User: How can a binder grip a site that mixes positively charged arginines and lysine with aromatic rings and exposed backbone? My target is an MGMT family protein from Alteromonadaceae.

Target: MYLIEDATPAEKYKAILGVVKRVPKGCVATYSQIADIAGLPGRARMVGKALGATFASSEIPWFRVLRADGRIAFGADTHIGKEQAMHLSNETIEVKNMRVNLKLYQWRPESLWGDSTD

Starting minibinder: MFSDIVEYIRRLAKLNEGSSDIARRLREIADKLENGEISSFEEAEEEFDKIFDKIDENPEKYPEVKKRIDDDEFSDFFIELGREFEYRKEQ

This is the structural model for those sequences.
């Protein structure tokens, strides 16, 4: 993982979106996970800004990115929350009470690393 | 339009009545979003970044905002904001 704190804002957004595009269908990732993989640890808010700025792009699976506790979207009654839940359900990801079970669905690219002692 | 976002911002401003600068700025942004004076995601992002920068530079001055808001909540907020502006373009 490269740290890119010194990159331009445009390069940072591109790195974030590149990571989001890599989240597989049927998996989810947290905002901080995306930021960490993009080389921007501690920049979870920047992930949300990058996704908001490019919301119209059909290539960006924004709905696969959610909160650290597995909650989705702004709230149960919001348009974005309902839309996110619909997209996740279409990928056979179970959403209960606007929450995804991260133990079952969280993307684990680090587990392909081969350095786990478990 | 923007009703969920405007309500969230106004609730956040109310939580920060003791920080009149932040509360005033938040209410101003909510009004501008509601009346169309802020008309793009980039304009809104710039206004919120000014507030976030002030909070981040002075966390001890704004303990209530810092305490009640986390980066995930703001991340969700920005996605909803982007969605609402995109919906406007299609209308």
């Amino acid at each position: 993982m490269y740290l890119i704190e010194d990159a331009t804002p445009a390069e940072k957004y591109k790195a974030i979106l590149g990571v989001v595009k890599r989240v597989p269908k049927g998996c989810v990732a947290t905002y901080s996970q995306i930021a960490d993989i993009a080389g921007l640890p501690g920049r979870a808010r920047m992930v949300g800004k990058a996704l908001g700025a490019t919301f119209a792009s059909s290539e960006i699976p924004w709905f696969r990115v959610l909160r650290a506790d597995g909650r989705i979207a702004f709230g149960a009654d919001t348009h974005i929350g309902k839309e996110q839940a619909m997209h996740l359900s279409n990928e056979t990801i179970e959403v209960k009470n606007m929450r995804v079970n991260l133990k079952l669905y969280q993307w684990r690219p680090e587990s392909l690393w081969g350095d786990s002692t478990d | 339009m923007f009703s969920d976002i405007v309500e969230y911002i106004r609730r956040l401003a109310k939580l920060n009545e003791g920080s009149s600068d932040i509360a005033r700025r938040l209410r101003e942004i909510a009004d501008k979003l509601e009346n169309g004076e802020i008309s793009s995601f980039e304009e809104a992002e710039e206004e919120f970044d000014k507030i976030f920068d002030k909070i981040d530079e002075n966390p001890e001055k704004y303990p209530e905002v810092k305490k009640r808001i986390d980066d995930d909540e703001f991340s969700d907020f920005f996605i909803e904001l982007g969605r609402e502006f995109e919906y406007r373009k299609e209308q």

Reply: This design sets acidic side chains against the target's R45, K49 and R67, while helix 5 lies across the target's Y31, F55, F74 and I80. All structures and binding effects here are computed rather than measured. Residues are the binder's unless assigned to the target, and the template is the best design so far.

User: Classify the F41Y, E80N, E86A mutant as affinity-enhancing, affinity-reducing or neutral.

Reply: Affinity-enhancing, by prediction, so it becomes the template. In helix 3, Y41 still rests on target G52 and A53, and its hydroxyl allows a hydrogen bond to target K49's backbone. N80 trades a backbone hydrogen bond for contact with target F74, while A86 stays against target A56. No mutation can be credited alone.

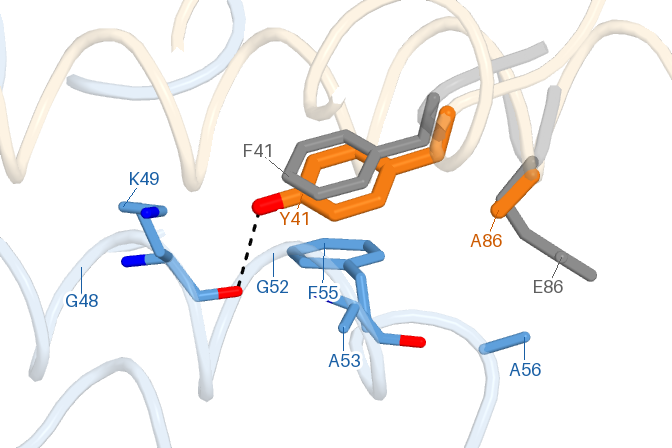
F41Y and E86A near target K49, G52, A53 and A56, with old side chains gray, new ones orange and target residues blue. Only one of the repeated predictions is pictured each time, with dashes for its possible hydrogen bonds; some don't hold up in repeat predictions, and the text doesn't count them.

User: Claim: the E45D, S75K mutant and the template bind about equally. True or false?

Reply: True in the prediction, so the template stays. The shorter D45 still reaches target Y13 and pairs with target K49. K75 loses serine's hydrogen bonds to the target backbone but lies along target Y31, A44 and R45, which may compensate.

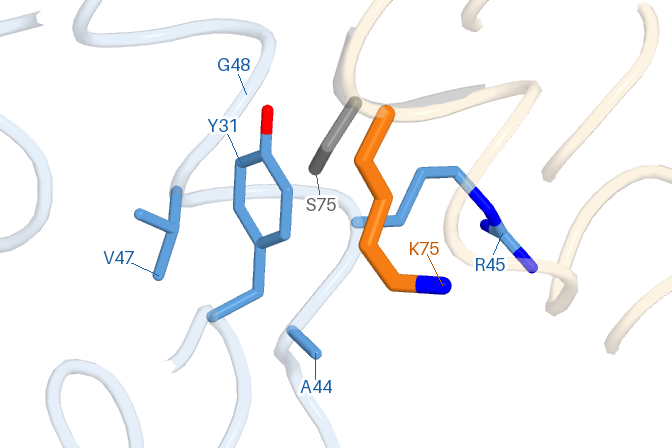
S75K beside target Y31, A44 and R45.

User: Is the K66E, S75E, N80A version a better binder?

Reply: No, it is predicted to be far poorer. E66 removes a like charge near target R45 but finds no partner, and A80 keeps its neighbors. E75 loses the hydrogen bonds to target A44, R45 and G48, perhaps without the offsetting packing that lysine offers.

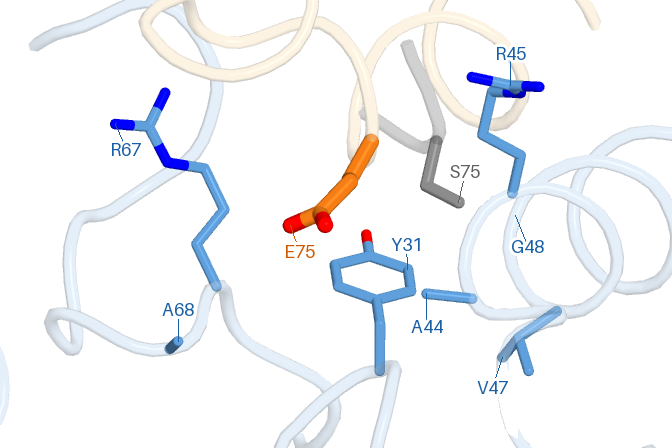
S75E among target Y31, A44, R45 and G48.

User: Is binding better after Y8L, D49E and K66A, or not?

Reply: Not better; it is modelled as worse. L8 still touches target F74, E49 keeps the salt bridge to target K49, and A66 removes the like charge near target R45. Y87 leaves target F55, but the mutated residues' own contacts don't explain the decline.

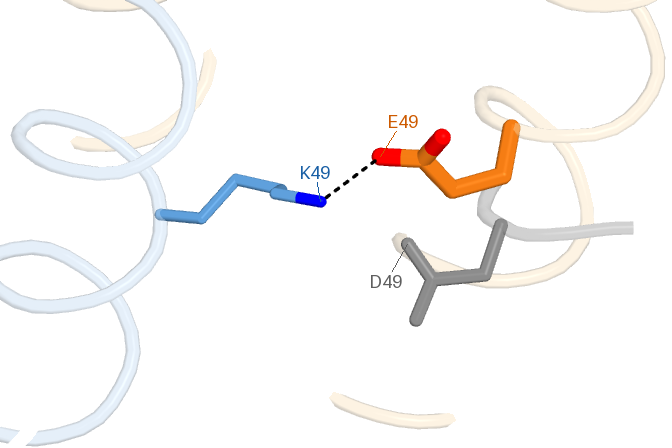
D49E beside target K49.

User: Does Y8L with G82D improve affinity?

Reply: No, predicted affinity drops sharply. L8 loses target F74 this time. D82 puts a charged side chain against target G52, where glycine only grazes the surface. The hydrogen bonds from Y41 and E45 disappear, suggesting that crowding shifts the binder.

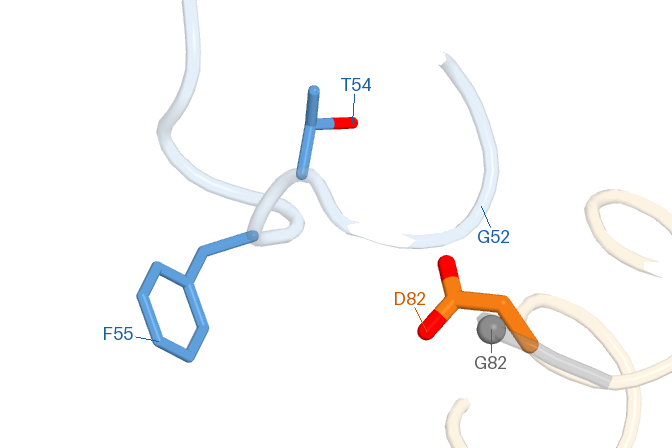
G82D facing target G52 and F55.

User: What do E45K, D72W and R83S do to the strength of the complex?

Reply: They weaken it greatly in the model. K45 loses target Y13 and brings positive charge to target K49. In the loop before helix 5, W72 gives up aspartate's hydrogen bond to target A68's backbone. S83 forfeits the salt bridge with target E83.

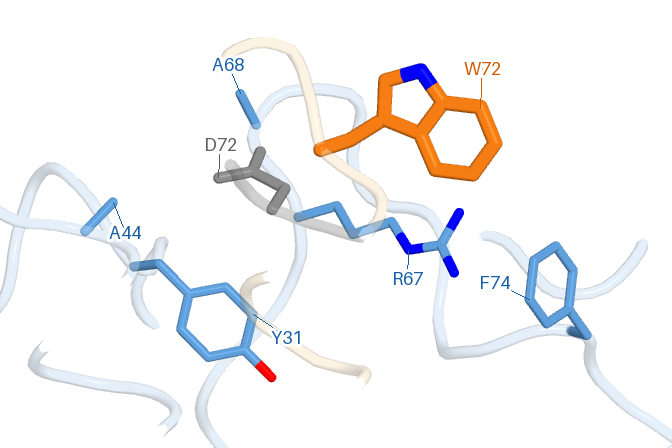
D72W near target Y31, R67 and A68.

User: How would you classify E45V with F74W?

Reply: Neutral, as computed. V45 loses the hydrogen bond to target Y13 but still touches target K49, so that bond looks dispensable here. W74 lies against target R45 as phenylalanine does; either ring can suit arginine's flat, charged end.

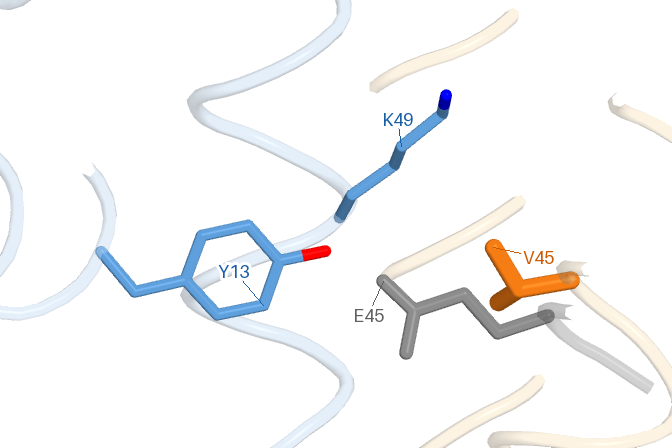
E45V beside target Y13 and K49.

User: True or false: the D72K, G82A, R83S mutant matches the template?

Reply: False; it is predicted to bind far worse. K72 loses the bond to target A68 and places positive charge near target R67. A82 adds packing on target G52 and F55, but S83 again cannot reach target E83. Neighboring S75 and D76 also lose hydrogen bonds.

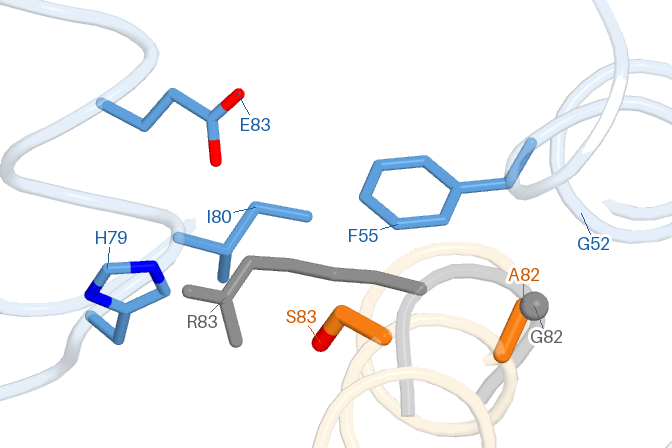
R83S and G82A near target G52, F55, I80 and E83.

User: Is the Y41D, K66M, F77I mutant a better binder than the template?

Reply: No, the model makes it poorer. D41 loses the backbone bond to target K49 and scarcely reaches target G52 and A53, a flat patch probably better covered by a ring. M66 makes no lasting contact, and I77 stays on target F74.

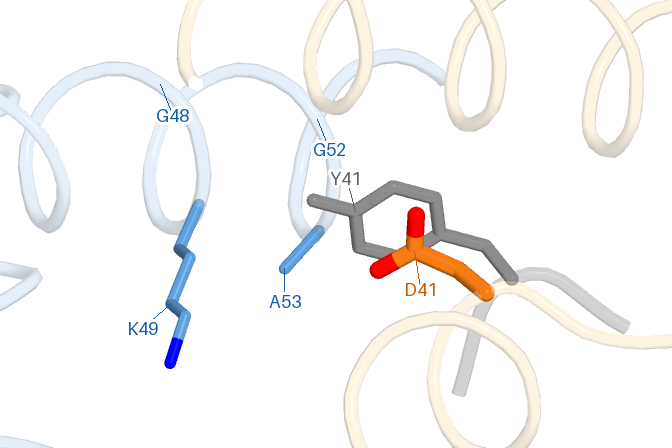
Y41D near target K49, G52 and A53.

User: Is binding better after E45M, D71W and I79L?

Reply: No, it is predicted to be worse. M45 loses target Y13, and W71 cannot keep aspartate's salt bridge with target R45. L79 gains target W62 but loses target G48, F55 and I80, so branching may matter in this hydrophobic pocket.

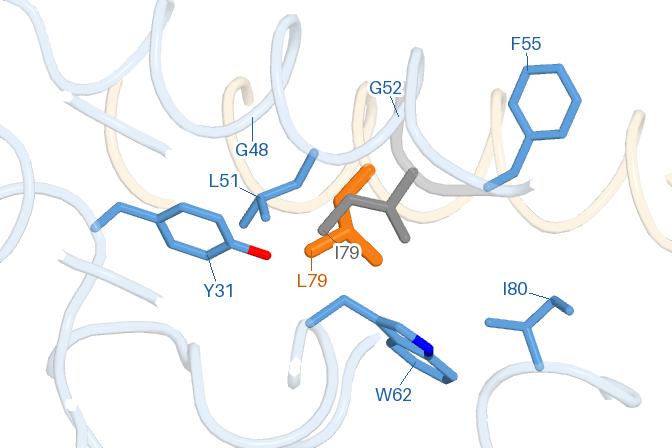
I79L among target Y31, L51, F55, W62 and I80.

User: Do D71R and A86Q improve affinity?

Reply: No, computed affinity drops. Reversing the charge at position 71 in helix 4 removes the salt bridge to target R45, plausibly through repulsion. Q86 touches target A56 just as alanine does, although neighboring Y87 leaves target F55.

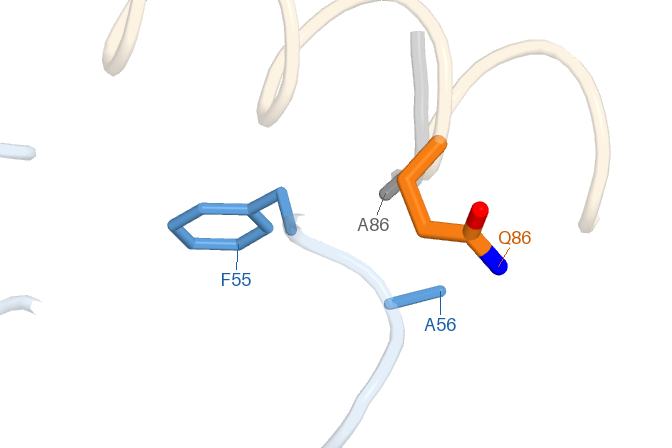
A86Q beside target F55 and A56.

User: What do Y41F, F78L and N80T do to the complex?

Reply: They weaken it, by prediction. F41 keeps the ring contacts but lacks the hydroxyl that bonds to target K49's backbone. L78 touches target G48 and K49, and T80 keeps asparagine's partners. S75 also loses backbone hydrogen bonds, so the hydroxyl may not be the whole cause.

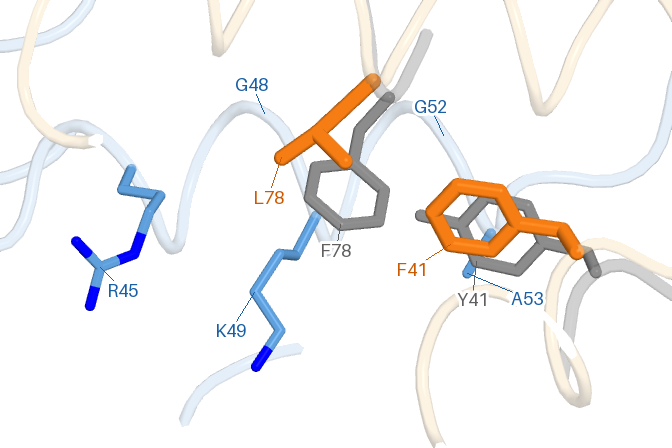
Y41F and F78L near target G48, K49, G52 and A53.

User: Is Y41M with D72A enhancing, reducing or neutral?

Reply: Strongly affinity-reducing in the model. M41 keeps only target G52, and A72 only target Y31. Each loses a hydrogen bond to the target backbone, and such directional bonds probably help fix the binder's position.

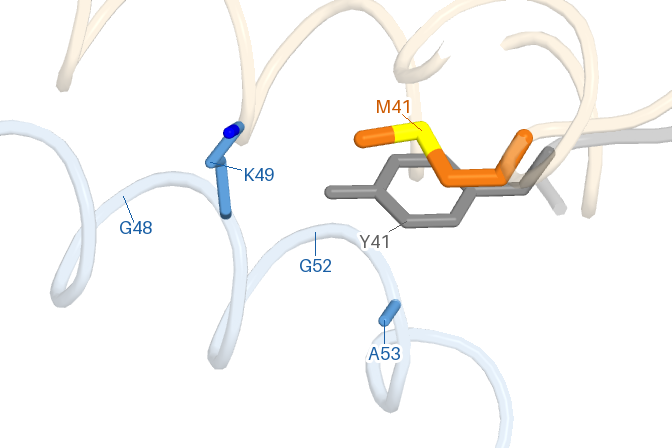
Y41M near target K49, G52 and A53.

User: Claim: the F52M, S75F, F78I mutant binds about as well as the template. True?

Reply: False; predicted binding is far worse. M52 stays on target R45, but I78 hardly reaches target K49. F75 replaces serine's backbone bonds with a ring against target Y31, A44 and R45. Since lysine is tolerated there alongside E45D, rigid bulk may matter more than the lost bonds.

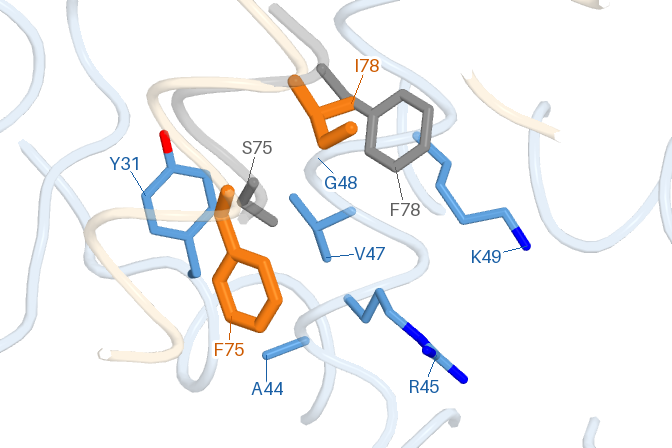
S75F and F78I near target Y31, A44, R45 and K49.

User: Is the D72Q, E73W version a better binder?

Reply: No, it is expected to be poorer. Q72 preserves the bond to target A68, while W73 moves from target R67 to target F74. Both remove negative charge near that arginine, which may be the cost.

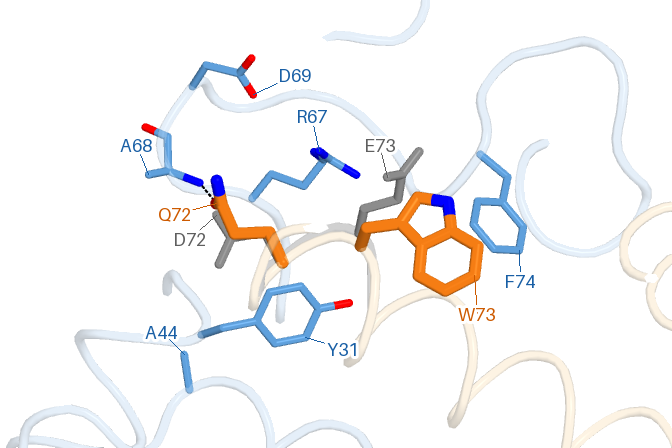
D72Q and E73W near target R67, A68 and F74.

User: Is binding better after D4E and N80M, or not?

Reply: Better, the model predicts, and this becomes the template. In helix 1, D4 only brushes target T78, whereas the longer E4 rests on target T78 and H79 and hydrogen-bonds to the latter's backbone. M80 keeps target F74 and I80, nonpolar partners that should suit methionine. Either mutation, or both, could be responsible.

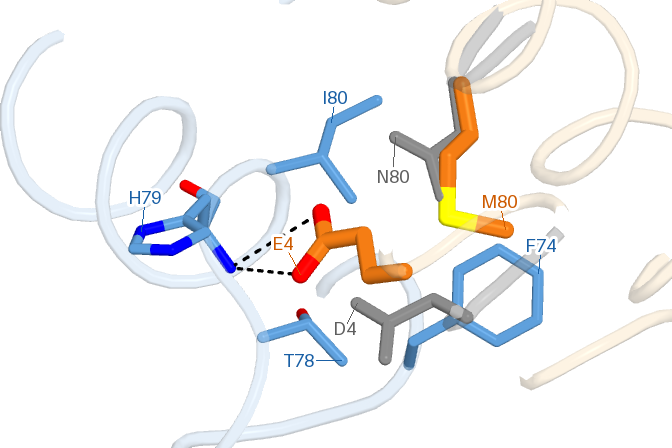
D4E and N80M near target F74, T78, H79 and I80.

User: Does Y41M with D72N improve affinity over the new template?

Reply: No, predicted affinity falls. M41 covers target G52 and A53 but loses the bond to target K49. N72, though about aspartate's size, loses the bond to target A68 and only skims target Y31 and R67, again suggesting that the charge matters.

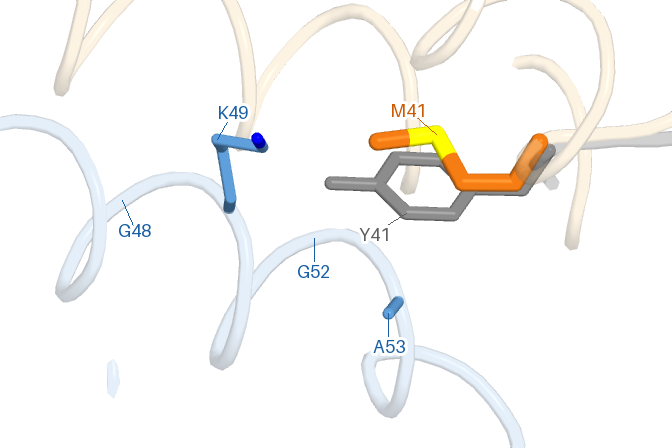
Y41M beside target G48, K49, G52 and A53.

User: What do Y41H and E45Q do to the strength of the complex?

Reply: They weaken it greatly in the prediction. H41 keeps target G52 and A53, and Q45 keeps target Y13, but both the backbone bond and the salt bridge to target K49 go. Valine's earlier tolerance at position 45 hints that Y41H matters more, though neither is isolated.

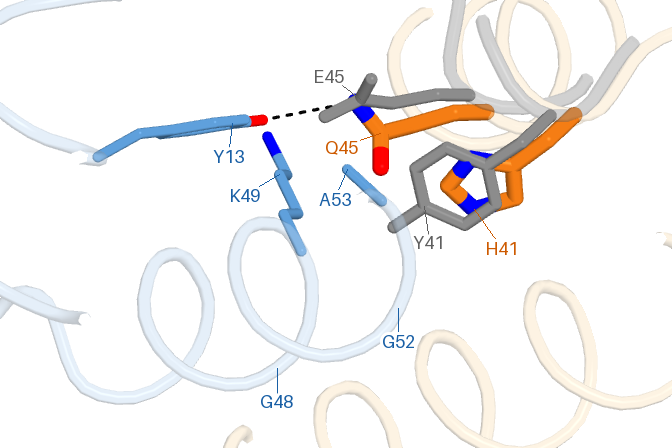
Y41H and E45Q near target Y13, K49, G52 and A53.

User: Which design comes out best overall?

Reply: The one carrying D4E, F41Y, E80M and E86A. It is predicted to bind far better than the start, with a confidently modelled interface.

Final design: MFSEIVEYIRRLAKLNEGSSDIARRLREIADKLENGEISSYEEAEEEFDKIFDKIDENPEKYPEVKKRIDDDEFSDFFIMLGREFAYRKEQ

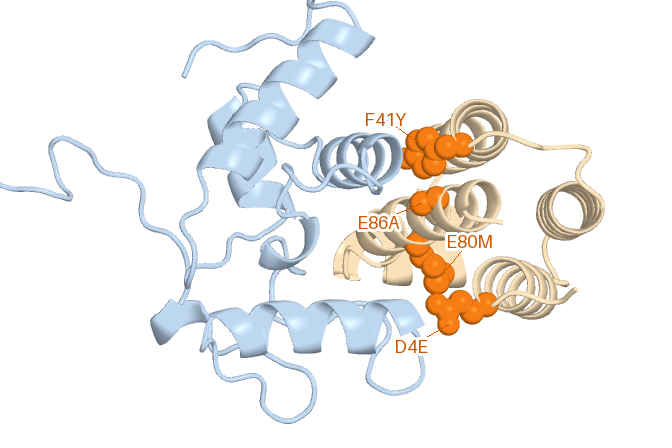
The final complex, with the target pale blue, the binder pale orange and side chains that differ from the start as orange spheres.

User: So what does this target want from a binder?

Reply: The predictions favor acids facing its basic residues: D72 and D76 near target R67, D49 at target K49, and D56 and D71 near target R45 and R71. They favor Y41, with its ring on target G52 and A53 and its hydroxyl available to the backbone. Along helix 5, they favor small, polar S75, hydrophobic F78, I79 and M80, and R83 paired with target E83. E4 extends the interface to target H79, while positions 45 and 74 allow some variation.

They disfavor replacing Y41 or D72, reversing the charge at 71, shortening R83, enlarging G82, and putting an acid or ring at 75. Because the mutations come in groups, each preference is an inference, best supported at positions 41 and 72.